The surface that the binder covered on NIPSNAP, from Nocardia, had two main parts: a strand near the end of the target chain, mixing charged and hydrophobic residues, and a neighboring helix bearing an isoleucine and two tyrosines. The binder was a 126-residue nanobody. Every structure and outcome here reflects a prediction model's view of the interface, and none came from an experiment.

Target sequence, possibly one domain of the protein: MTTTVTVIDEIAVPRERVEEWSRRWRSDYLPGAGDRGMRVIRQCRGFTSADTVTLLIQWELPGIYEFYRMRAAAGADDGVSRFWQWTDSLAVARSRRVLEEVR

Starting nanobody: EVQLVESGGGLVQPGGSLRLSCAASGFTFSDYYMSWVRQAPGKGLEWIGRIDYDGDTLYNPSLKSLVTISRDNSKNTLYLQMNSLRAEDTATYYCARIPIVYYNGKLLLAYDMDYWGQGTTVTVSS

Here is the predicted structure of the unmutated complex.
């Protein structure tokens, strides 16, 4: 009935900021994301021809209802807002996709 | 250009019923899954449900008994029927298009929805 939902974060940061961003993500964002029901499935790096590295983070949630509940909880958390504001201060670009497999 | 235009909102008494419409243009409506989402004043977005090409639906479990989503592909129109309305159903109601994307060799529904309507406001008040 309900199909799992995959969330894909792509964060493009300057090459020299990759380790700093990854460290802050792991310490400041990841624990809360887990508490809100997001489970990390995969992490990847892609390179860009400019001095930019794209970090890809794949998460899983049990369904779209759980995703919307998670998003509401994240929106009420000032720490989440501060993390993404900080990310936006250094990132070249970022995006989030929320995906469900078509049967 | 893709456009989604909701209509049918307004003031309704508790216990009443209301049918919202979403007129779609600028794309092949019958090729897309569609969704309804609402936002109560001062609250976050709440997903209501989705409908596939053939009219099969999936609903938010807490709203399943109150809403029915349907579509008329010949009229490029999406519908939301709401019954037994309560004060907590006061919200702005949006229709949104769910694209299918290709990712990692698979076709996936993208719930980051690429196009949204402007919304129609429903107020449930005595």
């Amino acid at each position: 009935m309900t199909t799992t939902v995959t969330v894909i974060d792509e964060i493009a940061v300057p090459r020299e900021r990759v380790e700093e961003w990854s460290r802050r993500w792991r310490s400041d964002y990841l624990p809360g994301a887990g508490d809100r029901g997001m489970r990390v499935i995969r992490q990847c790096r892609g390179f860009t021809s400019a001095d930019t590295v794209t970090l890809l983070i794949q998460w899983e949630l049990p369904g779209i209802y759980e995703f919307y509940r998670m998003r509401a909880a994240a929106g009420a958390d000032d720490g989440v807002s501060r993390f993404w504001q900080w990310t936006d201060s250094l990132a070249v670009a970022r995006s989030r996709r929320v995906l469900e497999e078509v049967r | 250009e893709v456009q989604l235009v909701e209509s049918g909102g307004g003031l309704v008494q508790p216990g009443g019923s209301l049918r919202l419409s979403c007129a779609a243009s600028g794309f092949t409506f019958s090729d897309y899954y569609m969704s309804w989402v609402r936002q109560a004043p001062g609250k976050g977005l709440e997903w209501i449900g989705r409908i596939d090409y053939d009219g099969d639906t999936l609903y938010n479990p807490s709203l399943k008994s109150l809403v029915t989503i349907s579509r008329d592909n010949s009229k490029n129109t999406l519908y939301l029927q709401m019954n037994s309305l309560r004060a907590e159903d006061t919200a702005t109601y949006y229709c949104a298009r769910i694209p299918i994307v290709y990712y990692n060799g698979k076709l996936l529904l993208a719930y980051d929805m690429d196009y949204w309507g402007q919304g129609t406001t429903v107020t449930v008040s005595s």

Numbering is sequential along each chain and follows no antibody scheme. At the start, the binder's CDR3 loop lay along the strand, with Leu107, Leu109 and Tyr111 making backbone hydrogen bonds to target Val102, Glu100 and Val98, respectively. Framework residues Trp47, Asn60 and Pro61 rested on the helix. Each mutant was built from and compared with the incumbent, the best design so far.

## Mutant 1: R50W/Y103W

R50W/Y103W — predicted call: worse. Arg50 in CDR2 had formed a salt bridge with target Glu100, and Tyr103 in CDR3 had lain against target Ile8 and Leu99. Tryptophan could not supply Arg50's charge, but the mutant had no reliable pose, and neither swap could be blamed alone.

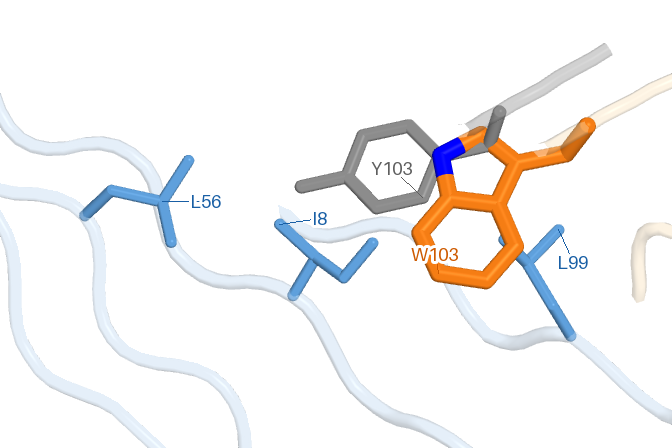
Y103W near target Ile8, Leu56 and Leu99, with the old side chain in gray, the new one in orange and target residues in blue. Only one of the repeated predictions is pictured each time, with dashes for its possible hydrogen bonds; the text counts only contacts that most of the models share.

## Mutant 2: L107G/Y111L

In the model, L107G/Y111L rendered the binder less sticky toward the target. Both positions had paired with the strand, and Tyr111 had also touched target Ile64, Val98 and Glu100, hydrogen-bonding to the last. A floppier backbone or the missing ring may have hurt, though the mutant could not be placed with confidence.

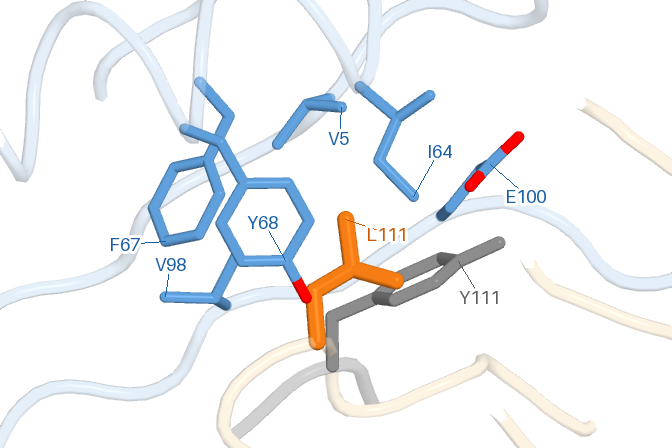
Y111L among target Val5, Ile64, Phe67, Tyr68, Val98 and Glu100.

## Mutant 3: Y111R

When Y111R was modeled, the complex was destabilized. No dependable pose emerged. Arginine could in principle have paired with target Glu100, but its charge probably suited the hydrophobic target residues Ile64 and Val98 poorly.

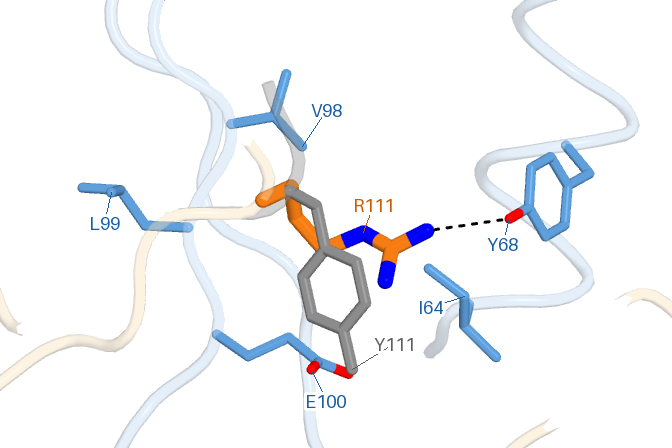
Y111R beside target Ile64, Tyr68, Val98, Leu99 and Glu100.

## Mutant 4: D112K

Introducing D112K lowered predicted binding. Asp112 in CDR3 had made a salt bridge with target Arg97 and a hydrogen bond to the backbone of target Val98. Reversing the charge plausibly turned attraction into repulsion, although the new geometry was uncertain.

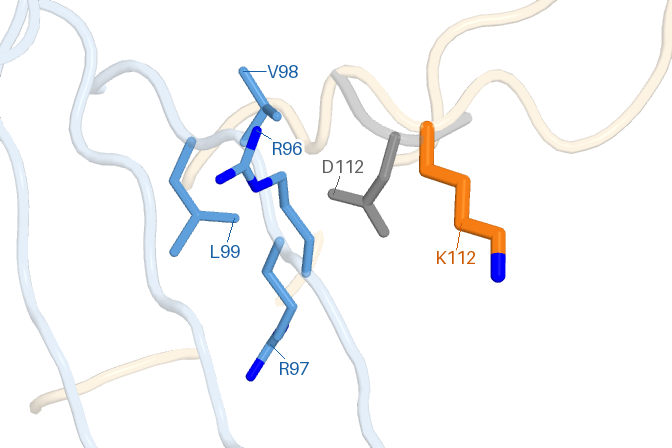
D112K with target Arg96, Arg97, Val98 and Leu99.

## Mutant 5: Y111P

Applied to the incumbent, still the starting design, Y111P disfavored modeled binding. Proline lacks both the aromatic ring and a backbone NH, so it may have spoiled the packing and the pairing with target Val98 together. There was no trustworthy pose to confirm this.

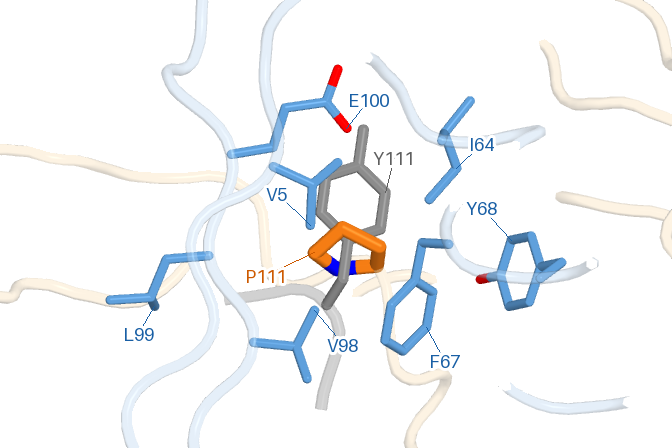
Y111P amid target Val5, Ile64, Phe67, Tyr68, Val98, Leu99 and Glu100.

## Mutant 6: L108Y

L108Y — predicted call: far better. In CDR3, tyrosine lay over target Leu99, Glu100 and Glu101 just as leucine had, its broad ring and polar tip perhaps fitting that mixed surface better. Elsewhere, binder Ser62 gained a hydrogen bond to target Tyr65, and the backbone of binder Tyr111 gained one to target Tyr68. This mutant became the incumbent.

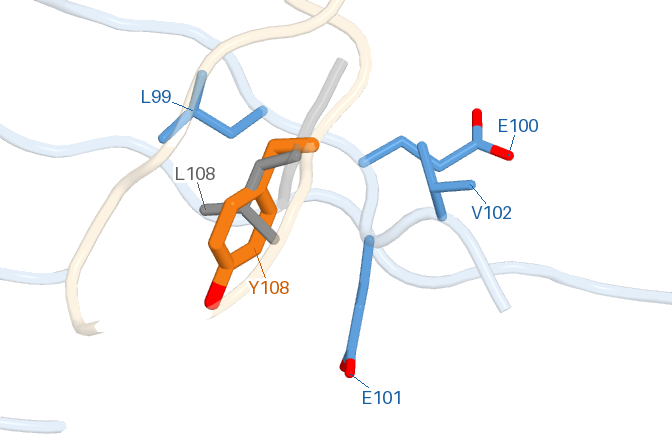
L108Y alongside target Leu99, Glu100, Glu101 and Val102.

## Mutant 7: L107W

As computed, L107W left the binder about as sticky as before. Tryptophan kept the backbone hydrogen bond to target Val102 but lost leucine's packing there, while binder Lys106 came against target Glu101. Position 107 seemed to work mainly through its backbone. The swap was not kept.

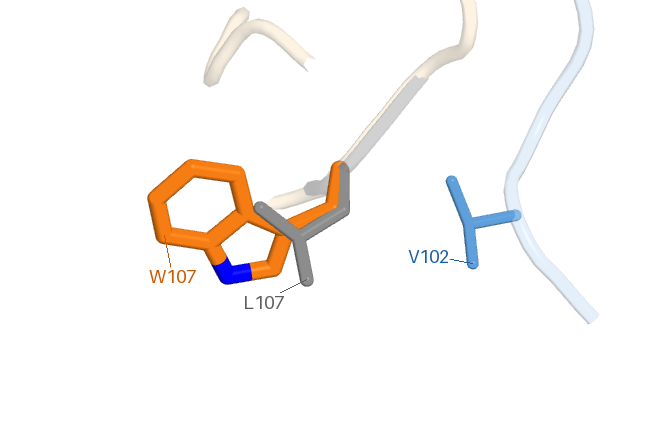
L107W next to target Val102.

## Mutant 8: Y108W/D112M

When Y108W/D112M was modeled, the complex lost stability. Trp108 covered the same target residues as tyrosine. Met112 merely rested on target Val98, giving up aspartate's salt bridge and hydrogen bond, and the two recently gained hydrogen bonds to the helix also disappeared. The contacts pointed toward D112M, but it was not tested alone.

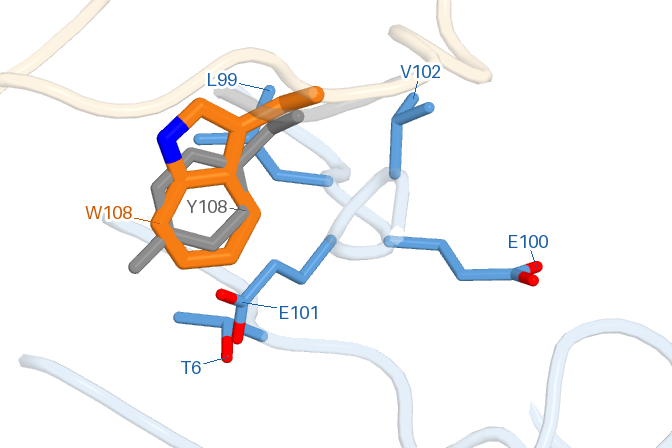
Y108W near target Thr6, Leu99, Glu100, Glu101 and Val102.

## Mutant 9: N104R/D114A

Introducing N104R/D114A raised predicted binding greatly. Neither CDR3 residue had touched the target steadily before. Ala114 still did not, and Arg104 sat near target Arg42, a like charge. Binder Val37 gained packing against target Tyr68, as did binder Asp112 against target Val98, while the two helix hydrogen bonds that came with L108Y were lost. These contacts did not explain so large a gain. Both swaps joined L108Y in the incumbent.

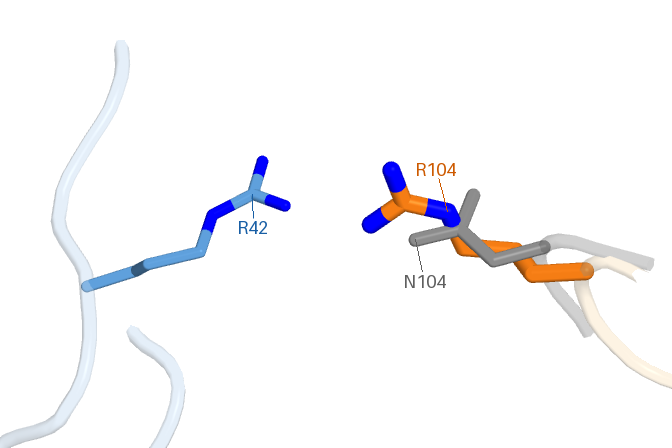
N104R with target Arg42.

## Mutant 10: R50H

Applied to the new incumbent, R50H disfavored computed binding. The salt bridge to target Glu100 gave way to a glancing contact. Histidine, shorter and mostly neutral, apparently lacked the reach and charge to replace arginine.

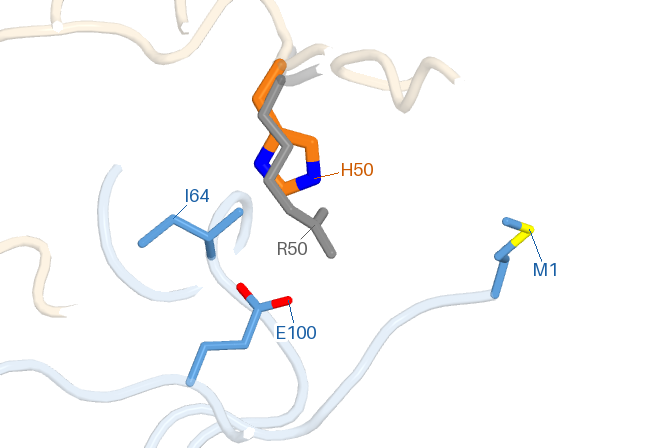
R50H near target Met1, Ile64 and Glu100.

## Mutant 11: D112F/M113S

D112F/M113S — predicted call: worse. Phe112 lay against target Arg71 and Val98 without either of aspartate's polar bonds. Its CDR3 neighbor Met113 had only grazed target Arg97, and serine made no lasting contact. Position 112 was the likelier cause, though the pair left that open.

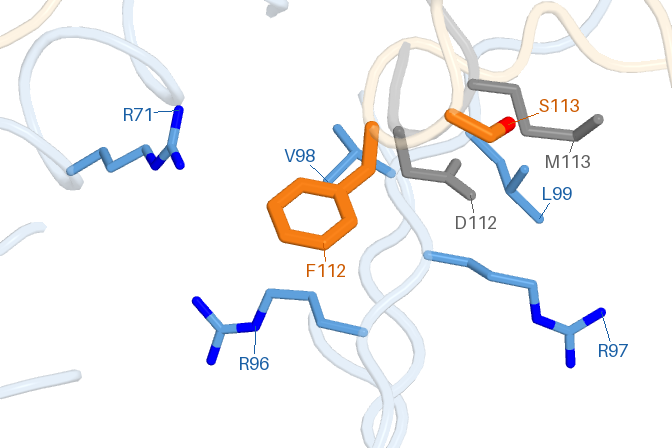
D112F/M113S with target Arg71, Arg96, Arg97, Val98 and Leu99.

## Mutant 12: R104Y/L107F

In the prediction, R104Y/L107F made the binder no more or less sticky. Tyr104 removed the like charge near target Arg42 and found no steady partner, while Phe107 preserved the backbone bond to target Val102. This suggested that arginine was not essential at 104. The incumbent stood.

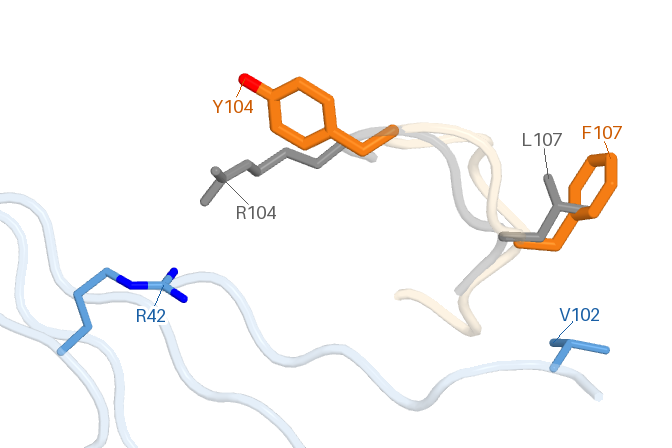
R104Y/L107F with target Arg42 and Val102.

## Mutant 13: K106R

When K106R was modeled, the complex was essentially unaffected. In the incumbent, Lys106 of CDR3 formed a salt bridge with target Glu101, and arginine reproduced it. Lysine was retained.

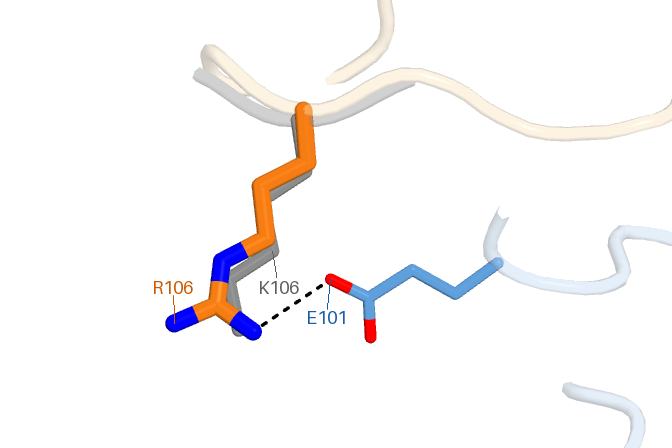
K106R beside target Glu101.

## Mutant 14: K106I

Introducing K106I left predicted binding intact. Isoleucine exchanged the salt bridge for simple packing against target Glu101, which implied that this charge pair added little. The swap was not carried forward.

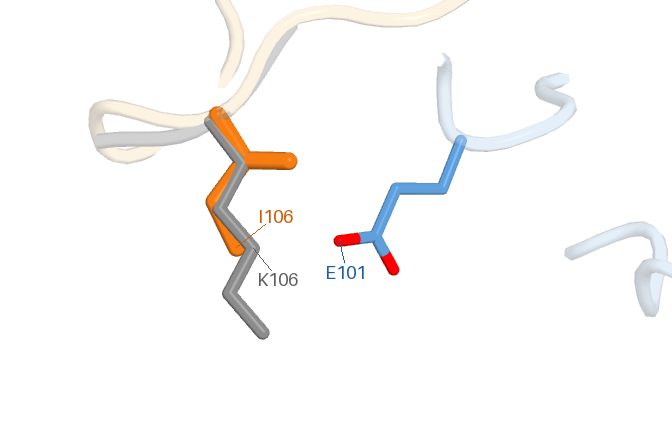
K106I next to target Glu101.

## Mutant 15: Y111L

Applied to the incumbent, Y111L disfavored predicted binding. Leucine kept the backbone bond and touched target Val5, Ile64 and Val98, but lost tyrosine's packing and hydrogen bond with target Glu100. Hydrophobic contact alone appeared insufficient here.

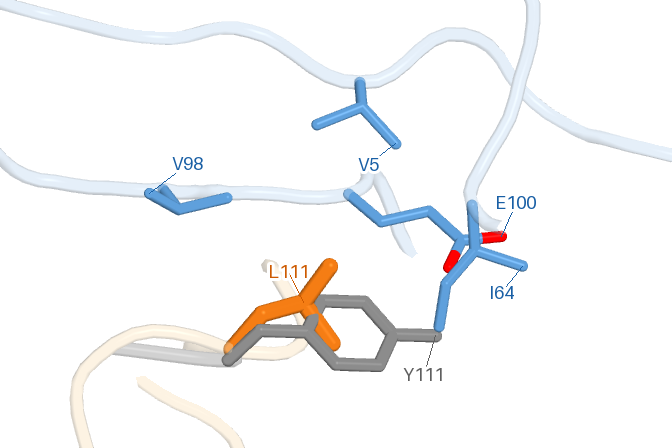
Y111L among target Val5, Ile64, Val98 and Glu100.

## Mutant 16: D112F

D112F — predicted call: worse. Phenylalanine spread over target Arg97, Val98 and Leu99, but could form neither the salt bridge to Arg97 nor the hydrogen bond to Val98. Wider packing seemingly did not make up for them, and the swap hurt even without M113S.

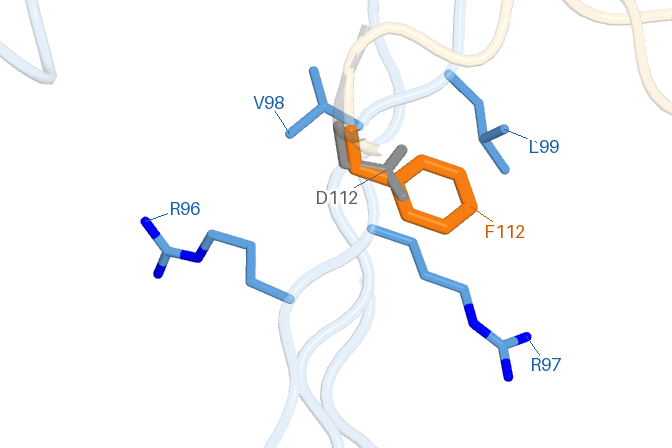
D112F alongside target Arg96, Arg97, Val98 and Leu99.

## Mutant 17: Y111A

In the model, Y111A rendered the binder far less sticky. Alanine retained the backbone bond and packing with target Val98 but no longer reached target Ile64 or Glu100. Since that pairing survived, the loss most likely reflected the missing side chain.

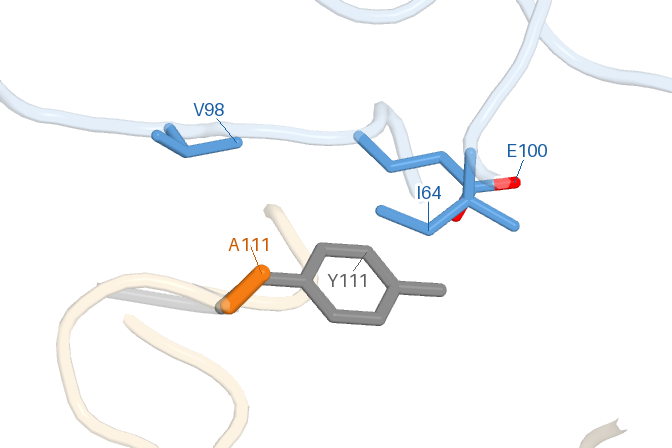
Y111A with target Ile64, Val98 and Glu100.

## Mutant 18: Y108H/D112E

When Y108H/D112E was modeled, the complex was about as stable as before. His108 covered the same stretch as tyrosine. Glu112 lost the salt bridge and the packing on target Val98, yet still touched target Arg97 and hydrogen-bonded to the Val98 backbone. That bond may have mattered more than the bridge, unless the swaps offset each other. Neither was kept.

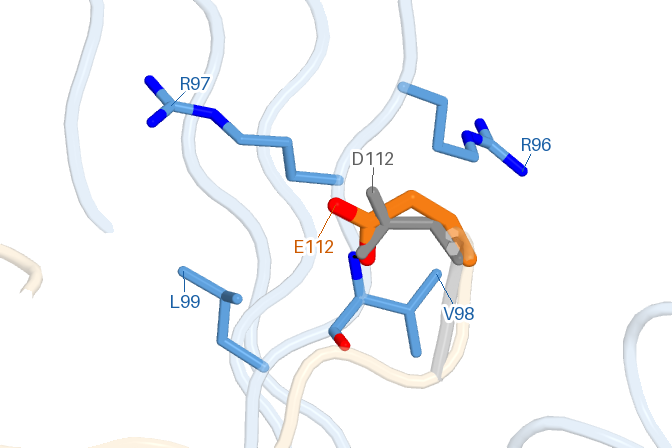
D112E near target Arg96, Arg97, Val98 and Leu99.

## Mutant 19: Y103I

Applied to the incumbent, Y103I was predicted to be binding-neutral. Isoleucine lost contact with target Ile8 and only brushed target Leu99, and binder Lys106 lost its salt bridge to target Glu101. These contacts therefore looked dispensable. The incumbent was unchanged.

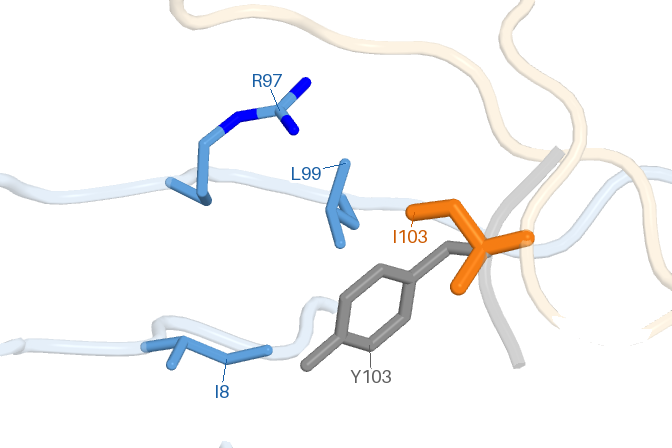
Y103I near target Ile8, Arg97 and Leu99.

## What the target wanted

The best design overall was mutant 9, carrying L108Y/N104R/D114A, with predicted binding far better than the start.

Final sequence: EVQLVESGGGLVQPGGSLRLSCAASGFTFSDYYMSWVRQAPGKGLEWIGRIDYDGDTLYNPSLKSLVTISRDNSKNTLYLQMNSLRAEDTATYYCARIPIVYYRGKLYLAYDMAYWGQGTTVTVSS

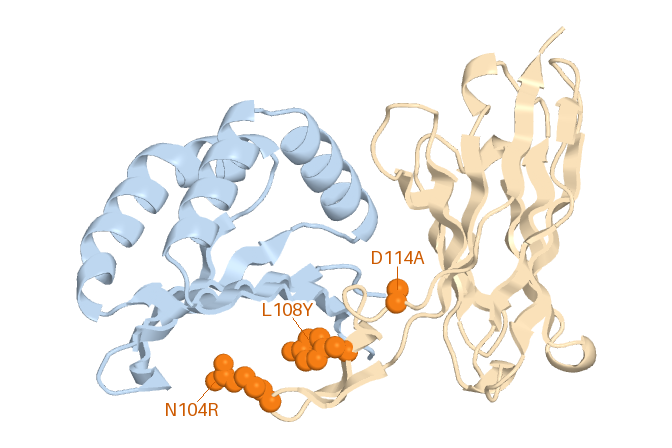
The whole final complex, with the target in pale blue, the binder in pale orange and the L108Y/N104R/D114A side chains as orange spheres.

The predictions favored a CDR3 paired with the target strand through the backbones of residues 107, 109 and 111, while framework Val37, Leu45, Trp47, Asn60 and Pro61 covered the helix. They preferred tyrosine to leucine at binder position 108, over target Leu99 through Glu101. They also favored N104R/D114A as a pair, for reasons the contacts left unclear. Binder positions 103, 106 and 107 each accepted a quite different side chain at little cost.

Three binder positions appeared more demanding. Position 111 did best with tyrosine, which offered a ring to target Ile64 and Val98 and a hydrogen bond to target Glu100. Position 112 called for an acidic side chain beside target Arg97, able to bond to the backbone of target Val98. Position 50 favored arginine, long and charged enough to pair with target Glu100. The predictions argued against small, aliphatic or charged residues at 111, positive or hydrophobic ones at 112, and giving up the charge at 50.